# Antibody Fv designs against the Phobosvirus tail assembly protein

Target, the Phobosvirus tail assembly protein (possibly a single domain): MTDNLEGVKVTVSDARAAGFCAAGMVKYLKDRGLSYRTLRDEGFDAAHLASFGDANFDKAVEVAVARTTAAQGADQ

Starting Fv, numbered sequentially along each chain: VH: QVQLQQPGAELVKPGASVKLSCKASGYTFDLNHMHWVKQRPGRGLEWIGRILLAYDITAYNEKFKSKATLQVDKPSSTAYMQLSSLTSEDSAVYYCARSNSLYPGILQYWGQGTTLTVSS VL: QAVVTQESALTTSPGETVTLTCRSSTGAVTTSNNANWVQEKPDHLFTGLIGGTSNRAPGVPARFSGSLIGDKAALTITGGQTEDEAIYFCALQYGPSEVFGGGTKLTVL

Folding the sequences together gives this model.
């Protein structure tokens, strides 16, 4: 299991699993200079999101790391 | 109870580098950030940067990007800040401070500070 | 670079309510600035009081509250006490960056 965030993307599904509600997510992101459309269409780099020092973003990063780690283990 | 232990003082020569330590105890390792703050006598506080303990993700005040490097040693629960190319302007008290994921946005626990003196 | 401005000094009396403010040079303070309030007592004793504009740290007395008032972040001490005499710093977050104000020295007479 890697502890670095290189190549890890945070998706809208990761954010939902971390506890963000849809309505609150749009405003929360916009207030912090981030776009819901970017999250929906591309995802955010986990390292970038973690750099905000935001506890809710950190929870979403943890979800994305866990998902990415599980997928890598399944490949070999 | 969370405690952050810093050495009381460091004396170094101009042009040298120094690595200031901040040892954490009494906490559950989770998604926490360690912040570093500079206080000069008669002047306010300057935020230097922070590091996310789990992943070594950093953010820096632009003013300090070429001066400070933040690191963590997870086995010893110790955060470090290296300051390079020291000058008299780096003489200050340096604090580590910690936020907690359960109470987001709060710099709840502070070290006692390390007084750094840069003198020939 | 943003400048964060606080009153340099305020005086209050035991039992009175006092409000400290925190202004941003970039415009109105909002919840996205995640206003923090930190207390400094003698011998460099720092304690975090409020974060995320209004979230009180555990163990902090209920007389301390955080809010937005007009264009500023505010720390209100309701029924101040003599032990509240201290220097109070606010910090505002701008994206990944944080900026401290100059601090307010509160005297309780």
């Amino acid at each position: 299991m890697t502890d670095n965030l290189e190549g890890v993307k945070v998706t809208v599904s990761d954010a939902r699993a971390a506890g963000f509600c849809a309505a609150g997510m749009v405003k929360y992101l916009k207030d912090r200079g981030l776009s819901y459309r970017t999250l929906r269409d591309e995802g955010f780099d986990a390292a970038h999101l973690a750099s905000f020092g935001d506890a809710n973003f950190d929870k979403a990063v943890e979800v994305a790391v866990a998902r990415t780690t599980a997928a890598q283990g399944a490949d070999q | 109870q969370v405690q952050l232990q810093q050495p009381g003082a460091e004396l170094v020569k101009p042009g040298a580098s120094v690595k200031l330590s901040c040892k954490a105890s009494g906490y559950t390792f989770d998604l926490n950030h360690m912040h570093w703050v500079k206080q000069r006598p008669g002047r306010g506080l300057e935020w230097i940067g922070r590091i996310l303990l789990a992943y070594d993700i950093t953010a820096y005040n632009e003013k300090f990007k070429s001066k400070a490097t933040l690191q963590v040693d997870k086995p010893s629960s110790t955060a470090y800040m290296q300051l390079s190319s020291l000058t008299s302007e780096d003489s200050a008290v340096y604090y580590c401070a910690r936020s907690n994921s359960l109470y987001p946005g709060i710099l709840q626990y502070w070290g006692q500070g390390t007084t750094l003196t840069v003198s020939s | 670079q943003a400048v964060v401005t606080q009153e340099s000094a305020l005086t209050t009396s035991p039992g009175e309510t006092v409000t400290l403010t925190c202004r941003s040079s970039t415009g109105a303070v909002t919840t996205s600035n995640n206003a923090n309030w930190v207390q400094e007592k003698p011998d460099h004793l720092f304690t975090g009081l409020i974060g995320g504009t209004s979230n009180r740290a555990p163990g902090v007395p209920a007389r301390f509250s955080g809010s937005l008032i007009g264009d500023k972040a505010a720390l209100t001490i309701t029924g101040g006490q003599t032990e509240d005499e201290a220097i109070y710093f606010c910090a505002l977050q701008y994206g990944p960056s944080e900026v401290f104000g100059g601090g307010t020295k509160l005297t309780v007479l």

All structures and binding effects described here came from computation, not measurement.

## VH Ile57Val

VH Ile57, in CDR-H2, rested against target Leu5 and the helical residues Ala47, Ala50 and Ser51. Shortening it to valine was predicted to be advantageous, and this design became the running best. Valine gave up Leu5 but kept the helix contacts, while VH Tyr55 picked up target Asn4. The smaller branched side chain may have let the loop settle more comfortably.

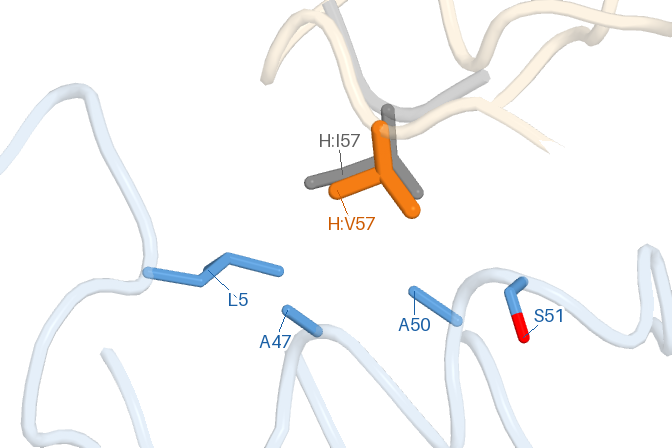
VH Ile57Val, with the old side chain in gray, the new in orange, and target Leu5, Ala47, Ala50 and Ser51 in blue. Dashes in these pictures mark polar contacts in a single prediction; the discussion ignores those that don't recur across predictions.

## VH Leu52Asn

VH Leu52, in CDR-H2, only grazed target Ala50. Asparagine was predicted to be tolerated, with no real change, and the running best stayed. It lightly touched target Ala50 and Asp58, while VH Tyr55 lost its hydrogen bond to target Glu62 and gained contact with Val61. These shifts may have offset one another.

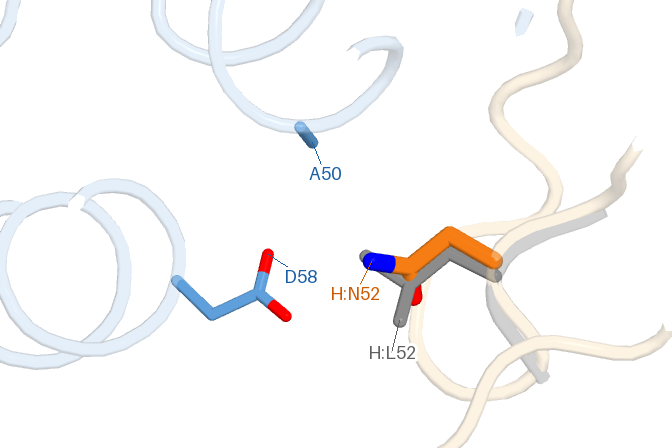
VH Leu52Asn beside target Ala50 and Asp58.

## VH Tyr55Ser

VH Tyr55, in CDR-H2, lay against the target loop at Asp3, Asn4 and Leu5 and hydrogen-bonded to helical Glu62. Serine brought a large predicted loss. No binding pose could be modelled reliably. Serine retains a hydroxyl but was probably too short to span the loop and helix.

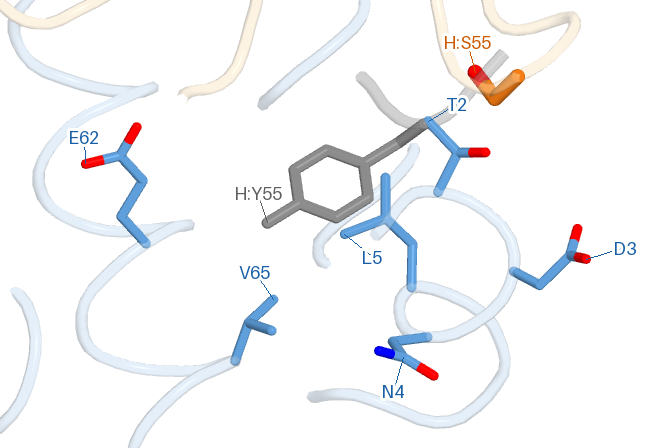
VH Tyr55Ser with target Thr2 through Leu5, Glu62 and Val65.

## VH Ala54Lys + VH Asp56Gly

In CDR-H2, VH Ala54 brushed target Asp3, and VH Asp56 had no lasting target contact. Together, the substitutions gave a large predicted gain and became the running best. Lys54 formed a salt bridge with target Glu62, Gly56 made no steady contact, and framework VH Lys74 regained a salt bridge to target Asp3 seen in the starting design. Both changes made the loop more positive, plausibly suiting this acidic surface, but this design alone could not separate their contributions.

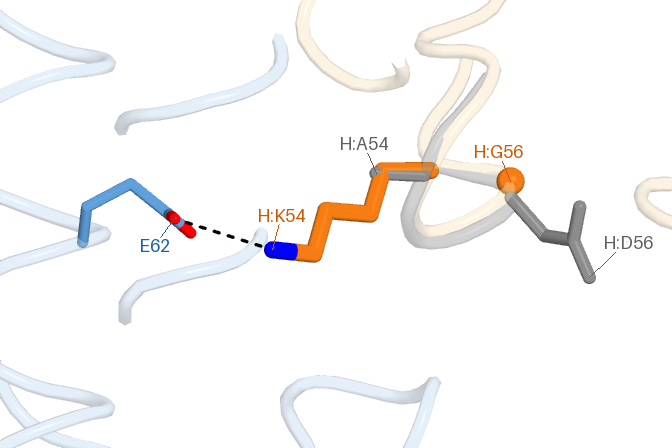
VH Ala54Lys + VH Asp56Gly with target Glu62.

## VH Leu52Asn

Asparagine was tried again at VH Leu52, which now skimmed target Ala50 and Asp58. This time it was predicted to be damaging. Its own light contacts matched leucine's, but VH Leu31 lost touch with target Glu62. Position 52 may have acted indirectly, supporting nearby residues in a way that depended on the surrounding sequence.

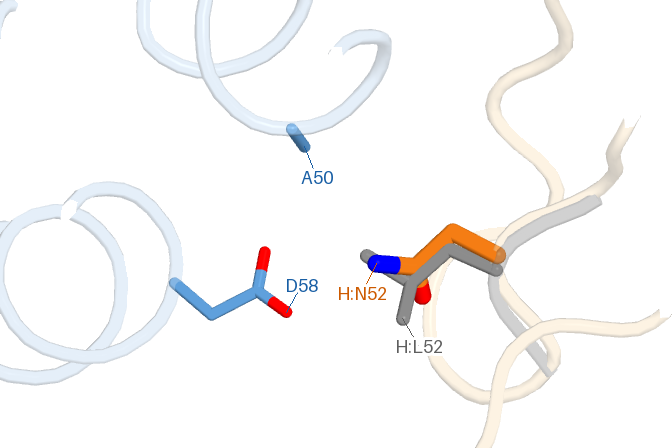
VH Leu52Asn near target Ala50 and Asp58.

## VH Tyr55Phe + VL Pro96Leu

VH Tyr55 contacted target Asp3 and Leu5 and hydrogen-bonded to Glu62, while VL Pro96, in CDR-L3, leaned on target Phe52. The pair produced a predicted loss. Phe55 touched target Asn4, Leu5 and Val65 but lacked the hydroxyl needed for the Glu62 bond, and Leu96 still met Phe52. VH Val57 reached target Thr2, and the salt bridge from VH Lys74 to target Asp3 disappeared. The missing polar links may have mattered, though neither substitution was tested alone.

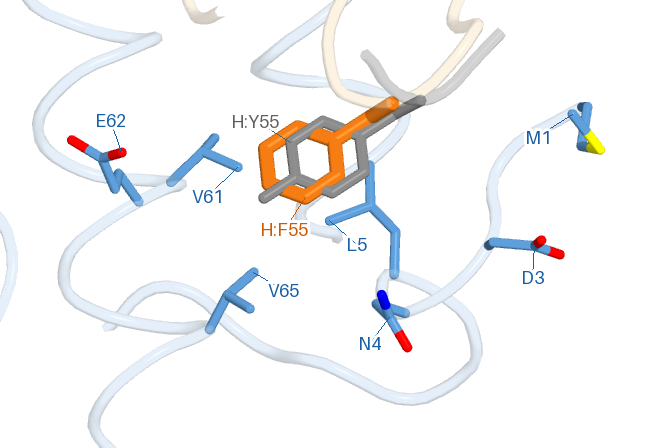
VH Tyr55Phe with target residues including Asp3, Asn4, Leu5, Glu62 and Val65.

## VH Tyr55Leu + VL Asn34Asp

This design replaced VH Tyr55, which linked target Asp3 and Leu5 with Glu62, and VL Asn34 of CDR-L1, which grazed target Arg32 and Asp54. The combination was predicted to be severely damaging, and its placement on the target was uncertain. Leucine lacks tyrosine's ring and hydroxyl, and the new aspartate might have repelled target Asp54. Either could have contributed.

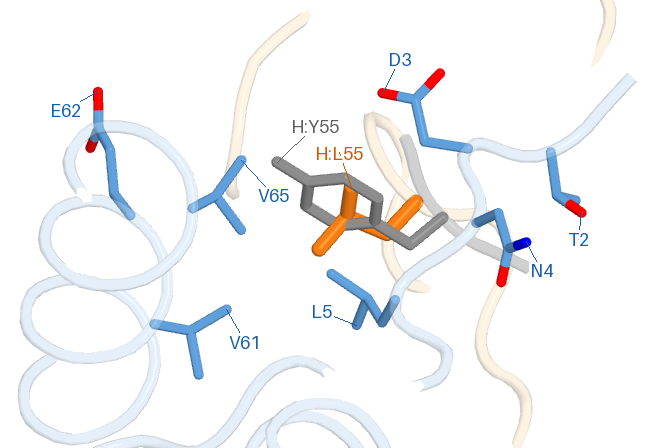
VH Tyr55Leu with target residues including Asp3, Leu5 and Glu62.

## VH Pro104Gly

VH Pro104, in CDR-H3, sat against target Ala55. A predicted loss followed its replacement by glycine. Gly104 held no steady contact, although VH Ser101 now met Ala55. Proline probably supplied both a small nonpolar surface and loop rigidity.

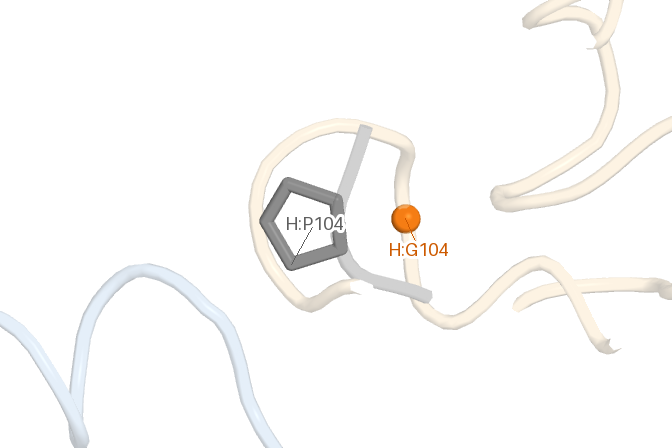
VH Pro104Gly, with the old binder laid onto the new pose and no target residue close enough to draw.

## VH Leu31Arg + VL Pro96Asn

VH Leu31, in CDR-H1, touched target Glu62, and VL Pro96 touched target Phe52. Changing both was predicted to be damaging. Arg31 spread across target Asp58, Lys59 and Glu62 without forming a salt bridge, and Asn96 kept Phe52 while adding a hydrogen bond to target Ser51. The added contacts did not explain the result. Charge repulsion from target Lys59 or a looser CDR-L3 might have outweighed them.

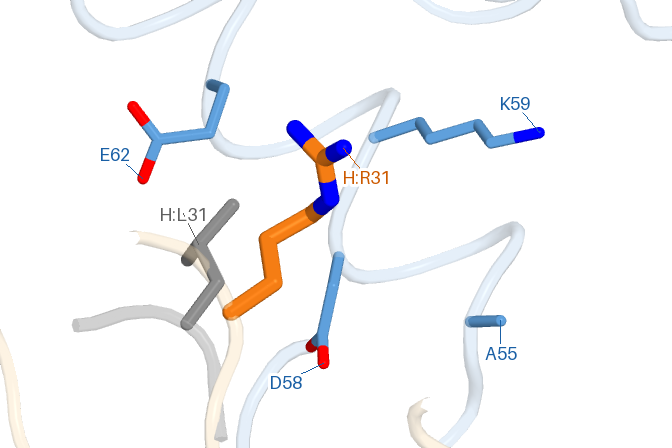
VH Leu31Arg with target Ala55, Asp58, Lys59 and Glu62.

## VH Tyr55Arg

VH Tyr55 held its ring against target Asp3 and Leu5 and its hydroxyl toward Glu62. Arginine gave a predicted loss. It nevertheless formed a salt bridge with target Glu62, hydrogen-bonded to the Asp3 backbone, and touched Asp3, Leu5 and Val65, while VH Val57 reached target Thr2. These contacts offered no obvious cause, though a flexible side chain may have fitted less well than the rigid ring.

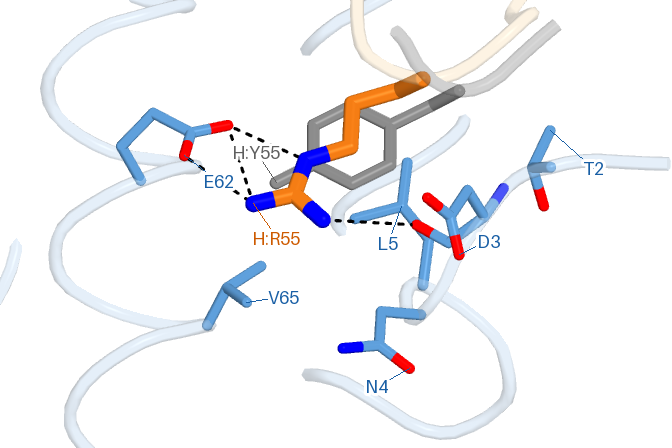
VH Tyr55Arg with target Thr2 through Leu5, Glu62 and Val65.

## VL Ser32Ala

VL Ser32, in CDR-L1, lay against the helical target residues Asp31 and Arg32. Alanine was predicted to be tolerated, leaving the running best unchanged. It kept the same contacts, suggesting that the serine hydroxyl added little.

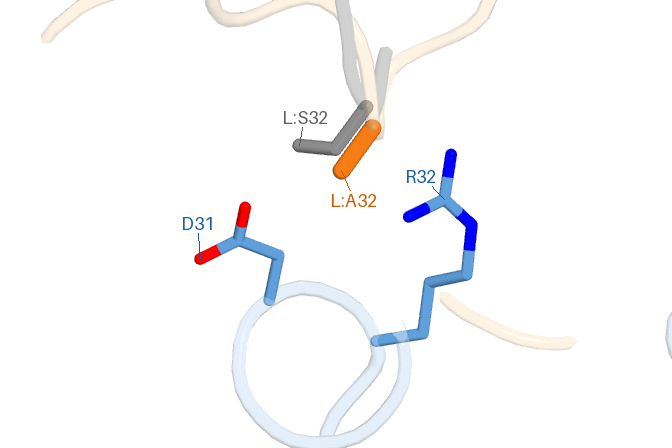
VL Ser32Ala with target Asp31 and Arg32.

## VH Asn32Asp + VH Lys54Ala

VH Asn32, in CDR-H1, had no persistent target contact, whereas VH Lys54 formed the salt bridge with target Glu62. The result of substituting both was a predicted loss. Asp32 also stayed clear of the target, and Ala54 merely brushed target Thr2. Losing the salt bridge was a likely cause, although both changes made the binder more negative.

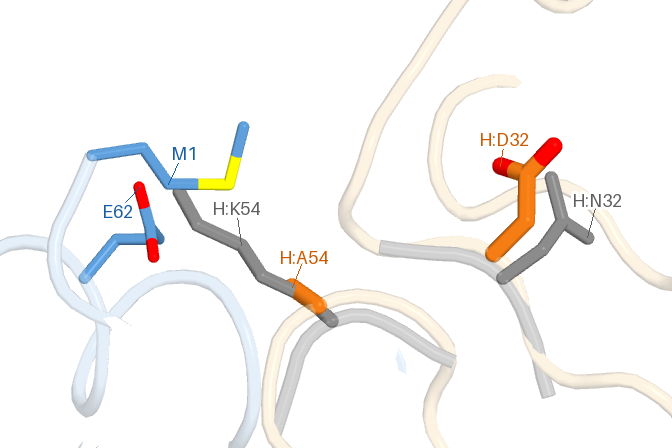
VH Asn32Asp + VH Lys54Ala with target Met1 and Glu62.

## VH Lys54Ala

Here VH Lys54, the partner of target Glu62, was changed alone, with VH Gly56 retained. The substitution was predicted to be strongly damaging. Alanine made no stable target contact. This isolated the lysine's importance and suggested that its salt bridge drove much of the earlier gain. The contacts did not explain why the loss was milder alongside VH Asn32Asp.

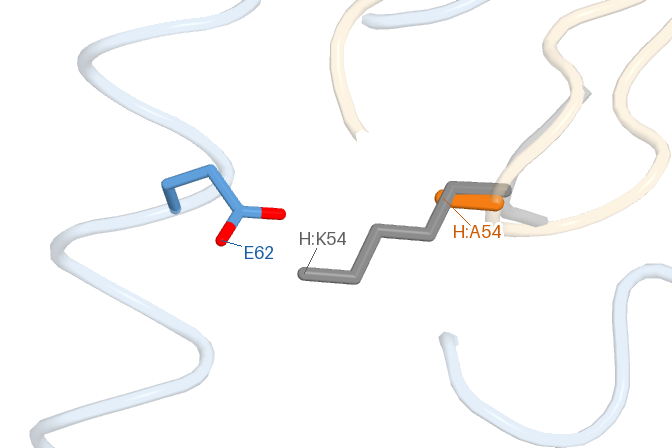
VH Lys54Ala with target Glu62.

## VH Tyr55Trp

Tryptophan placed a larger ring at VH Tyr55, which contacted target Asp3 and Leu5 and hydrogen-bonded to Glu62. It was predicted to be damaging. Trp55 touched target Asp3, Leu5, Val61 and Glu62 but made no hydrogen bond to Glu62. Extra aromatic surface apparently could not replace tyrosine's particular shape and hydroxyl position.

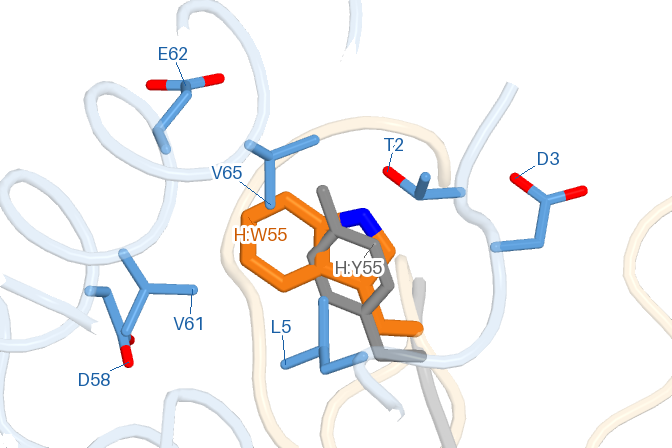
VH Tyr55Trp with target residues including Asp3, Leu5, Val61 and Glu62.

## VH Arg50Leu

VH Arg50, in CDR-H2, hydrogen-bonded to the backbone of target Ser51 and Phe52 and lay against Gly53. Leucine caused a large predicted loss, and no dependable pose emerged. Where a helix gives way to a loop, as here, exposed backbone carbonyls suit a positive hydrogen-bond donor. Leucine's inability to fill that role was the likely reason.

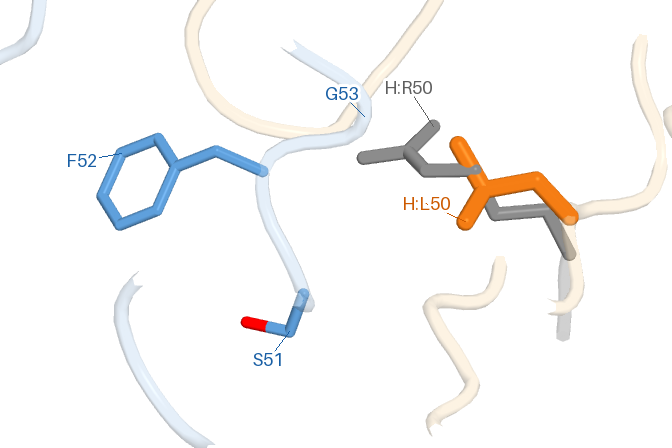
VH Arg50Leu with target Ser51, Phe52 and Gly53.

## VH Thr58Leu

VH Thr58, in CDR-H2, made only glancing contact with target Ser51. Leucine was predicted to be tolerated, with essentially no effect, and was not carried forward. It touched Ser51 just as lightly, consistent with a position at the margin of the interface.

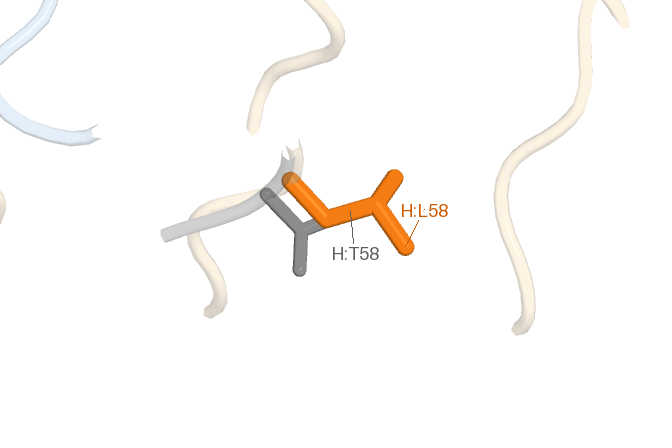
VH Thr58Leu, with no target residue near enough to draw.

## VH Tyr55Lys + VH Val57Asp

VH Tyr55 engaged target Asp3, Leu5 and Glu62, while VH Val57 covered target Ala47, Ala50 and Ser51. Replacing both led to a large predicted loss. The complex could not be modelled with confidence. Removing the ring and putting a charge against a mostly nonpolar patch were both plausible causes, but their effects could not be separated.

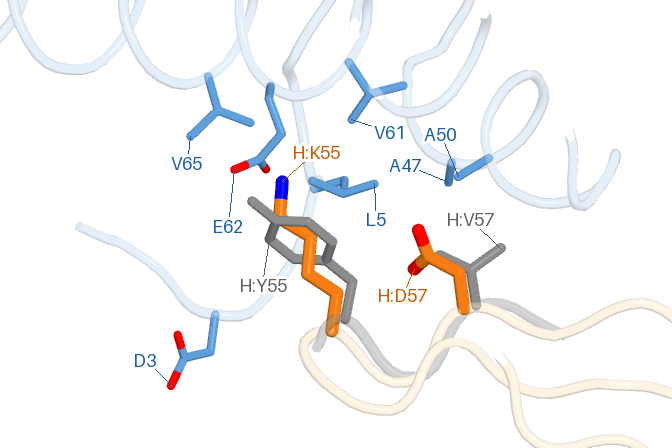
VH Tyr55Lys + VH Val57Asp laid onto the earlier design's pose, with target residues including Leu5, Ala47, Ala50 and Glu62.

## VL Gly95Leu

VL Gly95, in CDR-L3, lightly touched target Arg32 and Phe52. Leucine was predicted to be damaging. It made fuller contact with both, but neighboring VL Pro96 lost its contact with Phe52. The added bulk may have displaced the proline, or the loop may have needed glycine's backbone freedom.

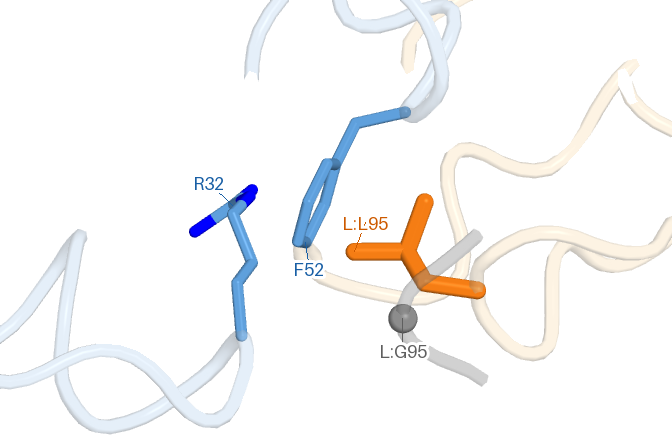
VL Gly95Leu with target Arg32 and Phe52.

## Final design

The best design overall carried VH Ala54Lys + VH Asp56Gly + VH Ile57Val. It showed a large predicted gain over the start, and its interface was modelled with moderate confidence.

Final sequence: VH: QVQLQQPGAELVKPGASVKLSCKASGYTFDLNHMHWVKQRPGRGLEWIGRILLKYGVTAYNEKFKSKATLQVDKPSSTAYMQLSSLTSEDSAVYYCARSNSLYPGILQYWGQGTTLTVSS VL: QAVVTQESALTTSPGETVTLTCRSSTGAVTTSNNANWVQEKPDHLFTGLIGGTSNRAPGVPARFSGSLIGDKAALTITGGQTEDEAIYFCALQYGPSEVFGGGTKLTVL

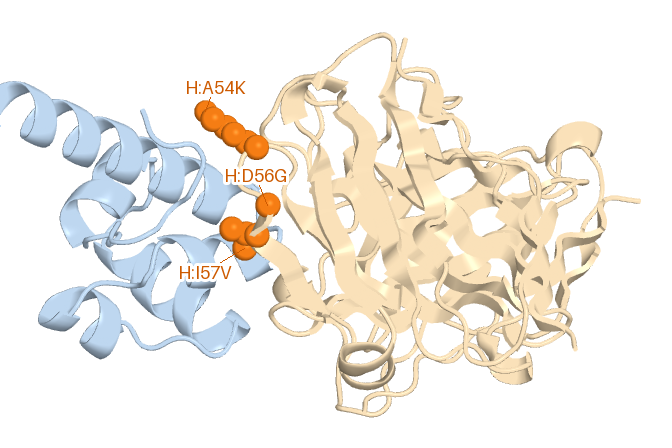
The final complex, with the target in pale blue, the binder in pale orange, and side chains that differ from the start as orange spheres.

## What the predictions favor

The predictions favored an interface centered on CDR-H2. VH position 50 called for arginine to bond with the backbone of target Ser51 and Phe52, and VH 54 for lysine to pair with target Glu62. Tyrosine at VH 55, spanning target Asp3, Leu5 and Glu62, outperformed every design that replaced it. At VH 57, compact, nonpolar valine suited the target's Ala47, Ala50 and Ser51 patch.

Around this core, the predictions favored keeping VH Pro104 against target Ala55, VH Leu52 in place, and glycine at VL 95, beside VL Pro96 and target Phe52. VH His33, VH Lys74 and VL Gln93 made polar links to target Asp58, Asp3 and the Phe52 backbone, respectively, but were never varied. VL 32 accepted alanine, and VH 58 accepted leucine.

The changes to avoid were removing the positive side chains at VH 50 or 54, replacing VH Tyr55, and crowding VL 95. Extra contacts or positive charge did not by themselves bring a predicted gain: lysine was favored at VH 54, yet arginine just one position along was not.